Target, a bacterial SnoaL-like domain protein: MDAEHTLLQRLRAANEAWTQGRPEEVAEFFHPSVVMAAPDGRVLVRGRVEMVQSFVDYAEGARTVRFEEFEHRVQVSGDTAVVSYLFEVEYVVLEEPGVNHVERGRELLVFARGGERDDWTVIWREQTPLDAPELD

Starting antibody Fv, with heavy (HC) and light (LC) chains each numbered sequentially: VH: QVQLQESGPGLVKPSETLSLTCSVSGASMRFGNWIWIRQPAGKGLEWIGRFPIGFWIDYNPSLRSRVTMSVDTSKNQFSLKLTSVTAADTAVYYCARGLGFSISNVYLHYWGQGTLVTVSS VL: DIQMTQSPATLSASVGDRVSITCRASQSIGSFLAWYQQKPGKAPKLLIYKASILYSGVPSRFSGSGSGSEFTLTISSLQPDDFAIYYCQQSLSEPFTFGQGTKVEIK

Predicted complex (target, then binder):
Amino acid sequence: MDAEHTLLQRLRAANEAWTQGRPEEVAEFFHPSVVMAAPDGRVLVRGRVEMVQSFVDYAEGARTVRFEEFEHRVQVSGDTAVVSYLFEVEYVVLEEPGVNHVERGRELLVFARGGERDDWTVIWREQTPLDAPELD
Amino acid sequence: QVQLQESGPGLVKPSETLSLTCSVSGASMRFGNWIWIRQPAGKGLEWIGRFPIGFWIDYNPSLRSRVTMSVDTSKNQFSLKLTSVTAADTAVYYCARGLGFSISNVYLHYWGQGTLVTVSS
Amino acid sequence: DIQMTQSPATLSASVGDRVSITCRASQSIGSFLAWYQQKPGKAPKLLIYKASILYSGVPSRFSGSGSGSEFTLTISSLQPDDFAIYYCQQSLSEPFTFGQGTKVEIK
Repeated sequence: MDAEHTLLQRLRAANEAWTQGRPEEVAEFFHPSVVMAAPDGRVLVRGRVEMVQSFVDYAEGARTVRFEEFEHRVQVSGDTAVVSYLFEVEYVVLEEPGVNHVERGRELLVFARGGERDDWTVIWREQTPLDAPELD
Repeated sequence: QVQLQESGPGLVKPSETLSLTCSVSGASMRFGNWIWIRQPAGKGLEWIGRFPIGFWIDYNPSLRSRVTMSVDTSKNQFSLKLTSVTAADTAVYYCARGLGFSISNVYLHYWGQGTLVTVSS
Repeated sequence: DIQMTQSPATLSASVGDRVSITCRASQSIGSFLAWYQQKPGKAPKLLIYKASILYSGVPSRFSGSGSGSEFTLTISSLQPDDFAIYYCQQSLSEPFTFGQGTKVEIK
């Protein structure tokens, strides 16, 4: 029972799902009351339904060329965990298919679980944009 | 081809509400960033606000108390209302679209042709 | 708000000249910067994004450089079509503010 292994496997599965055209599968990754916030604290997305819809919108408007995640950091404290990692995504917007977009960032995720069950779900999500795969 | 077209009254009386609509063709309103920008005669560009990916709308703090944006996905349109206008609100108003799926990296790939709104008695 | 300051305000130049326009941000914005060209009576057009990447269809005589808080737009050999007003815009955080503009005019 390795919480870090479980958390990273859930993260990898979620990232595989939306990047491979199965965006609705991310629903099980998120708590019903999940929040996505900007680095300045503004709430951008509230709730699992809106969160999943953002991935559906991406999958309908774009095609992922490449997705990489690296430099994972995990802190587990009881039934709460924090996972941060760097990502790079390359995608094509279907509306303008001759241009590839490359976006880099750091994602911070706060997970919670119900007691000692391995039902970790994300309750808080943040992304910080980066120019390169180095920390600011 | 994404095309954007502003429409609305070209003349608005002081203290009344400026209302503009941007009609969108060639793209779904579910994707990208949808923006209003204005430019007073002989002056620079001013960001009014955007409808980001998802459901959050954010406005320029200097205009926030007077600005409302709305989206009608069934008509593929988004709108701007600016209340209590004065002569200082006379400008060319542009609607614009940014591509991408990030809360930052908003670059304005498509612009409408602009529409002049004059605030005068 | 992040303030964007351009210099010079006006630049007089001849066809064939190499010209440079500077944009300074009030804080570090990494490479989250765009350049736009606006001709009289027309909407602006995107030239460069992410500080240095040319948008599709932009002539190769345009180039952008810089990161952090200082950025430069360079036109290597000015053409008649390049007399316009140029704006920088930061894209790190809202409001995504513009510089005040630089007018490039015929000498």

All structures and binding outcomes here are computed predictions, not measurements.

## Step 1

HC G100V + LC F32A is predicted to impair binding. In CDR-L1, alanine loses the packing of LC F32 against target P129 and L130. Valine adds little in CDR-H3, and neighbouring HC F101 loses its hold on target Y91. Either substitution could be responsible.

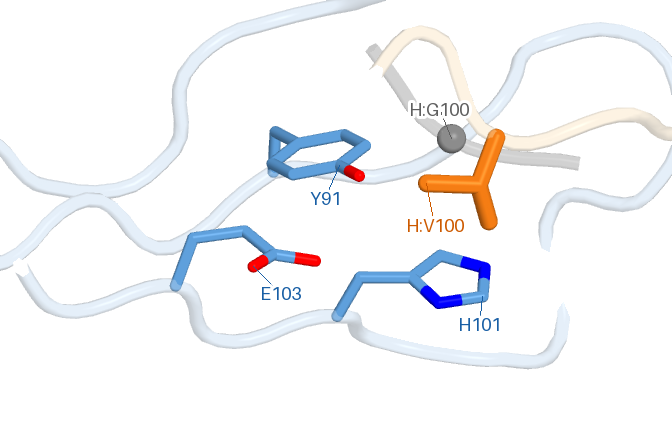
HC G100V near target Y91, H101 and E103, with the old side chain gray, the new one orange and target residues blue. In every panel, a dashed line is a polar contact in that particular model; the discussion ignores those that don't recur across predictions.

## Step 2

The predicted effect of HC D58G + HC F101H + LC S56Y is negative. Glycine removes a salt bridge to target R42. HC F101 lies against target Y58, G61, A62 and Y91, whereas histidine keeps only Y58 and hydrogen-bonds to the target S54 backbone. The LC tyrosine finds no lasting partner to offset these losses.

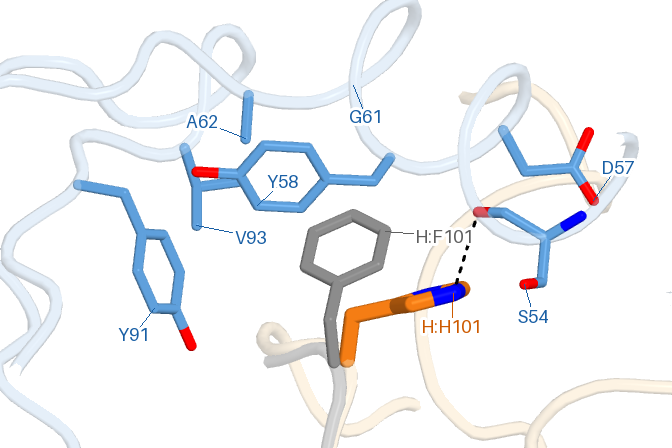
HC F101H among target S54, Y58, G61, A62 and Y91.

## Step 3

With HC L99P + HC G100Y, the antibody is expected to be a much weaker binder. HC L99 originally rests against target E96, but the variant cannot be placed reliably, so its contacts are unknown. A rigid proline and the loss of a flexible glycine may distort CDR-H3.

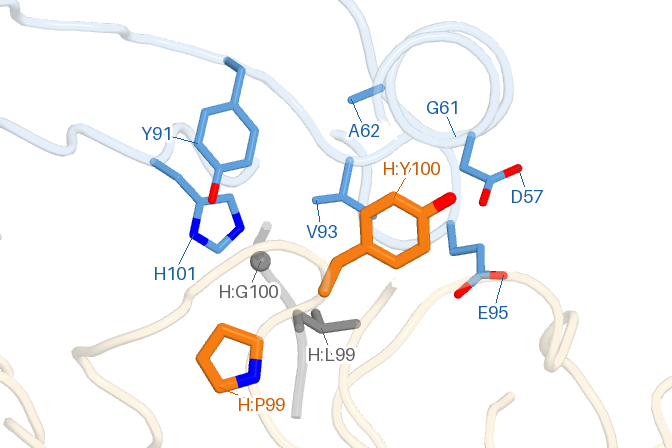
HC L99P + HC G100Y with target Y91, V93, E95 and H101.

## Step 4

HC R97L + LC Y49L has a negative predicted effect. Neither leucine holds a target contact. Framework residue LC Y49 only grazes target V99 to begin with, so the likelier cost is the salt bridge from HC R97, at the base of CDR-H3, to target E95.

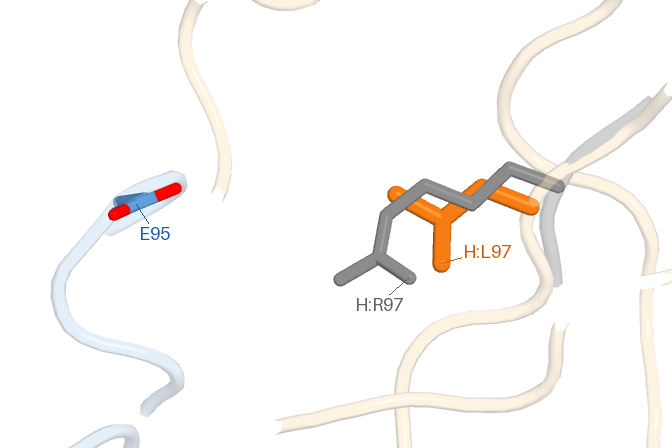
HC R97L beside target E95.

## Step 5

HC L99K + LC S31N is predicted to impair binding severely. In the parent sequence, HC L99 contacts target E96 and the LC S31 backbone hydrogen-bonds to target D131. Lysine might seem suited to an acidic neighbour, but the modelled complex is too uncertain to explain the result.

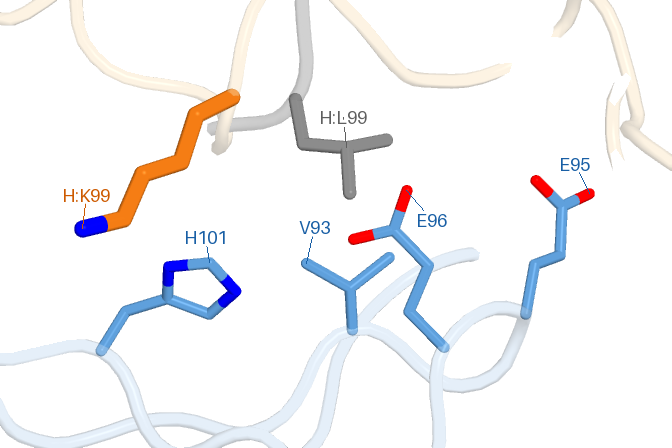
HC L99K with target V93, E95, E96 and H101.

## Step 6

For HC Y110F + LC Y55K + LC E94Q, the predicted effect is strongly negative. No dependable binding orientation emerges. The substitutions remove the LC tyrosine that hydrogen-bonds to target E96 and the LC charge that pairs with target R42, plausibly weakening two anchors together. HC Y110 starts out only brushing target E95 and E96.

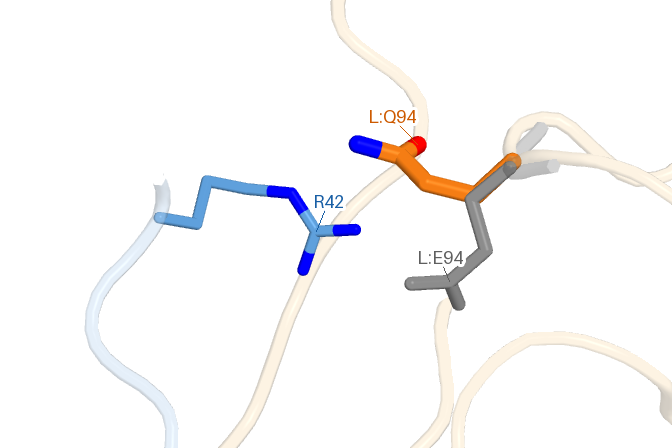
LC E94Q beside target R42.

## Step 7

HC S28Y + HC S102L is predicted to improve binding. Both serines make little contact. In CDR-H1, the tyrosine hydrogen-bonds to target D57 and lies along the helix at D57, E60 and G61. In CDR-H3, the leucine meets the nonpolar ring of target P129, and its backbone hydrogen-bonds to target E103. Both appear to cover unused surface, and both enter the parent sequence.

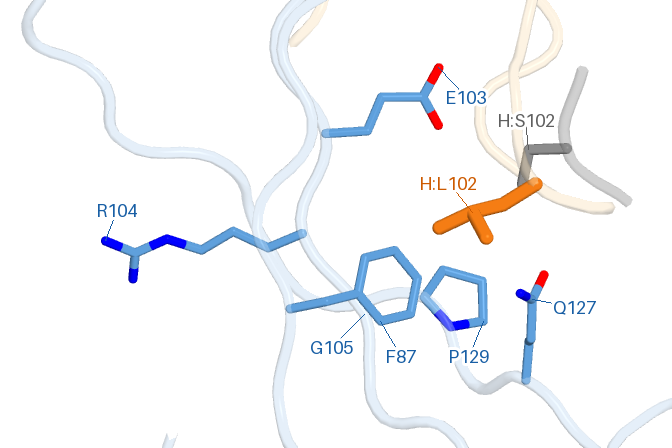
HC S102L among target F87, E103, Q127 and P129.

## Step 8

HC R30N + LC Y55R is expected to give a weaker binder. Asparagine still touches target D57 but cannot form the salt bridge. The LC arginine gains one with target E96, in place of tyrosine's hydrogen bond and packing. The new charge pair apparently does not repay these losses.

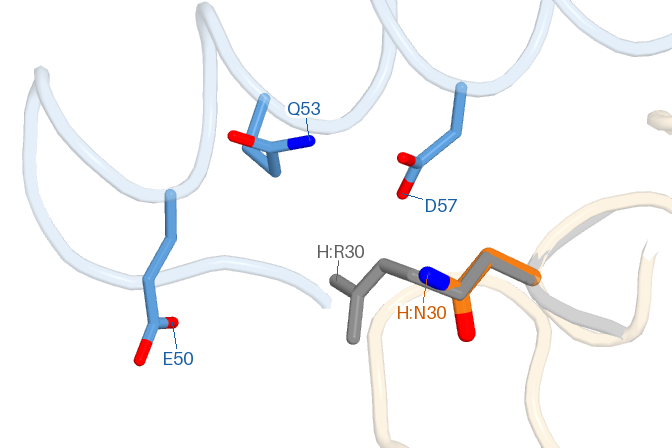
HC R30N near target E50, Q53 and D57.

## Step 9

The predicted effect of HC Y28N + HC F55W + HC W56R is negative. Asparagine reduces the broad helix contact to a hydrogen bond with the target E60 backbone. In CDR-H2, HC W55 loses phenylalanine's packing against target L44 and V45, although HC R56 still reaches L44. Reduced packing in both loops is a likely cause.

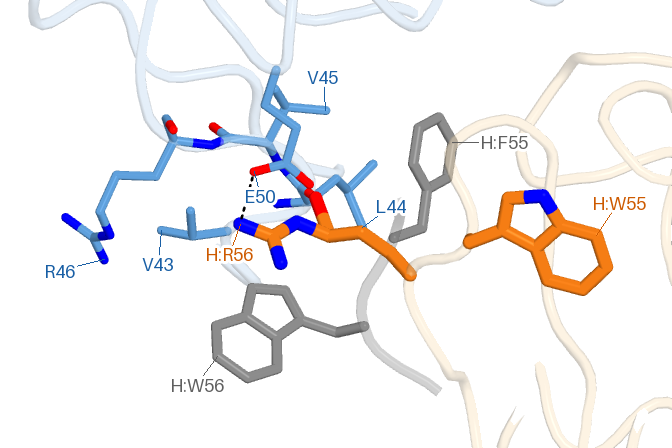
HC F55W + HC W56R along target V43, L44, V45 and R46.

## Step 10

HC Y28T + HC S104N is predicted to impair binding. Asparagine contacts target P129 just as serine does, but threonine loses the hydrogen bond to target D57 and only skims the helix. This points toward the missing tyrosine ring, without isolating it.

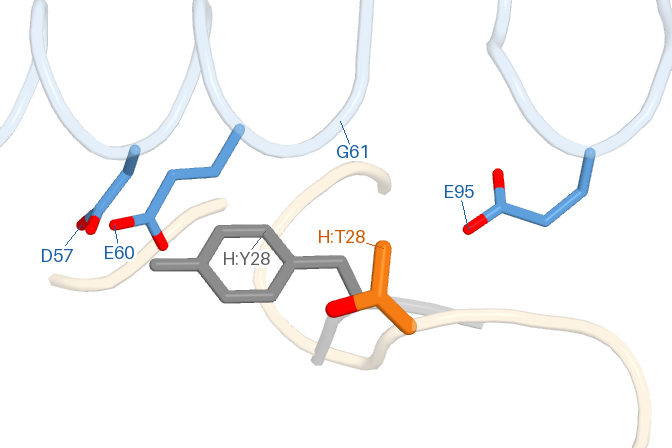
HC Y28T near target D57, E60, G61 and E95.

## Step 11

HC W56F + HC F101I + LC G30R has a positive predicted effect. HC F56 touches target V43 and R46 as well as L44, and pairs backbone to backbone with L44, perhaps because a smaller ring permits closer approach. HC I101 retains packing with target Y58 and Y91, though not V89 or E103. LC R30 reaches the target P129 backbone with a hydrogen bond. All three are carried forward.

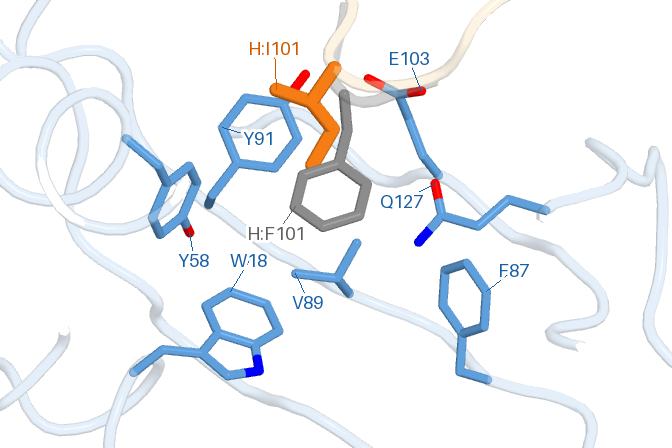
HC F101I among target Y58, V89, Y91 and E103.

## Step 12

The HC F31V + HC N105A variant is expected to be a much weaker binder. HC F31 spans target Y58, G61, A62 and V93, while valine reaches only the first two. The hydrogen bonds from HC Y28 to target D57 and HC F56 to target L44 also disappear. Since HC N105 makes only marginal contact, the lost ring is the likelier cause.

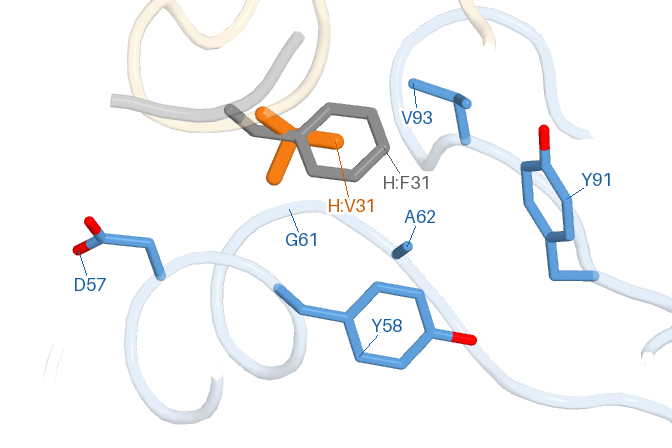
HC F31V among target Y58, G61, A62 and V93.

## Step 13

HC Y28T + HC F56W is predicted to impair binding greatly. Threonine again gives up the target helix. Tryptophan keeps contact with target V43 and L44 but loses R46 and the backbone pairing, while adjacent HC F55 comes away from target L44 and V45. Both loops probably contribute to the drop.

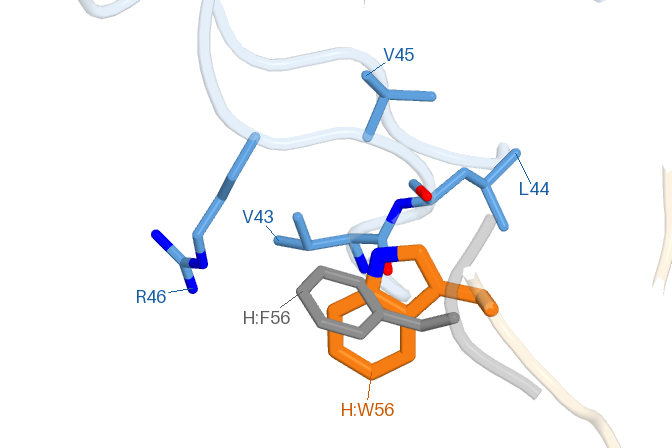
HC F56W along target V43, L44, V45 and R46.

## Step 14

HC S104N + LC F32W leaves predicted binding about the same. Both new residues preserve contact with target P129, and tryptophan also keeps L130, suggesting that either aromatic ring suits this loop. The parent sequence is unchanged.

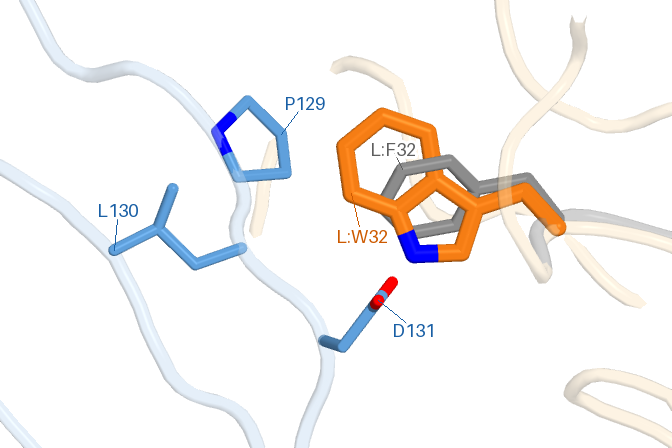
LC F32W beside target P129, L130 and D131.

## Step 15

For HC L99H + HC L102W + LC E94D, the predicted effect is roughly neutral. Histidine adds contacts with target E95 and E96 but drops a backbone hydrogen bond to Y91. Tryptophan trades target P129 for Q127 and loses its backbone bond to E103. The shorter aspartate no longer pairs with target R42. Gains and losses may cancel, and none of the three is kept.

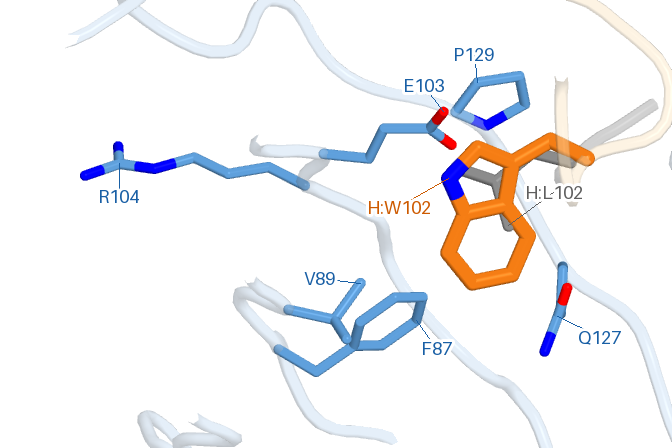
HC L102W among target F87, E103, Q127 and P129.

## Step 16

With HC S104L + LC K50P, the antibody is expected to be a stronger binder. Serine touches only target P129, whereas leucine also covers A38 and P39, a nonpolar patch suited to its side chain. Proline gives up a hydrogen bond to the target V102 backbone, and HC D58 loses its salt bridge to target R42. The added packing plausibly outweighs these losses, and both substitutions join the parent sequence.

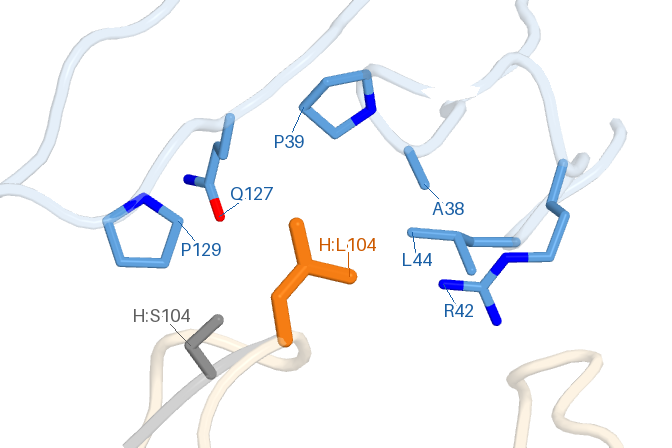
HC S104L among target A38, P39 and P129.

## Step 17

HC L102S + LC P50K is predicted to impair binding. Lysine recovers its hydrogen bond to target V102. Serine retains the backbone bond to target E103 but loses all packing against F87, E103, Q127 and P129, suggesting that filling this site matters more than the restored polar contact.

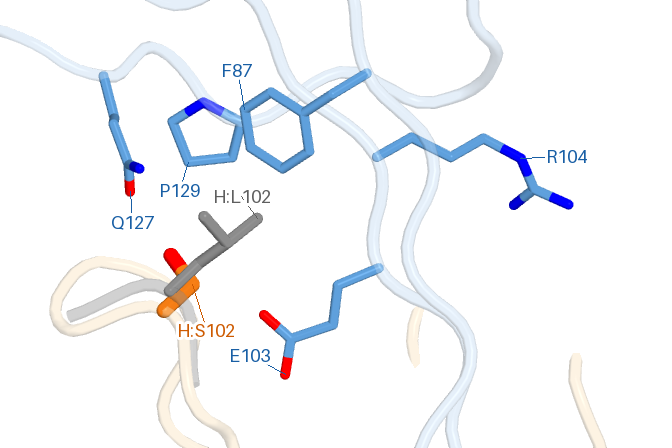
HC L102S among target F87, E103, Q127 and P129.

## The resulting design

The best design comes from step 16 and is predicted to bind far better than the start. It carries HC S28Y + HC W56F + HC F101I + HC S102L + HC S104L + LC G30R + LC K50P.

Final sequence: VH: QVQLQESGPGLVKPSETLSLTCSVSGAYMRFGNWIWIRQPAGKGLEWIGRFPIGFFIDYNPSLRSRVTMSVDTSKNQFSLKLTSVTAADTAVYYCARGLGILILNVYLHYWGQGTLVTVSS VL: DIQMTQSPATLSASVGDRVSITCRASQSIRSFLAWYQQKPGKAPKLLIYPASILYSGVPSRFSGSGSGSEFTLTISSLQPDDFAIYYCQQSLSEPFTFGQGTKVEIK

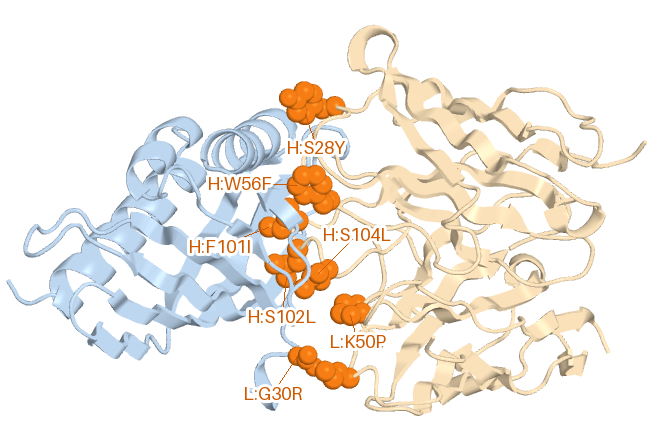
The final complex, with the target pale blue, the binder pale orange and the substituted side chains as orange spheres.

## What the predictions favor

Because substitutions come in groups, preferences at single positions are inferences. In CDR-H3, the predictions favor substantial nonpolar side chains: HC I101 against target Y58, V89 and Y91, HC L102 against F87 and P129, and HC L104 against A38, P39 and P129. Backbone hydrogen bonds to target E103 accompany this packing.

Around that core, they favor aromatic rings: HC Y28 and HC F31 on the target helix around D57 to G61, phenylalanines at HC 55 and 56 by target L44, and LC F32 by target P129 and L130. Arginines at HC 30, HC 97 and LC 30 complement target D57, E95 and D131, respectively, while LC E94 pairs with target R42 and LC Y55 hydrogen-bonds to target E96.

The predictions argue against small side chains at HC 28, 31 and 102 or LC 32, and against neutralizing HC R30 or HC R97. They also disfavor the combinations that put proline or lysine at HC 99, or a bulky residue in place of HC G100.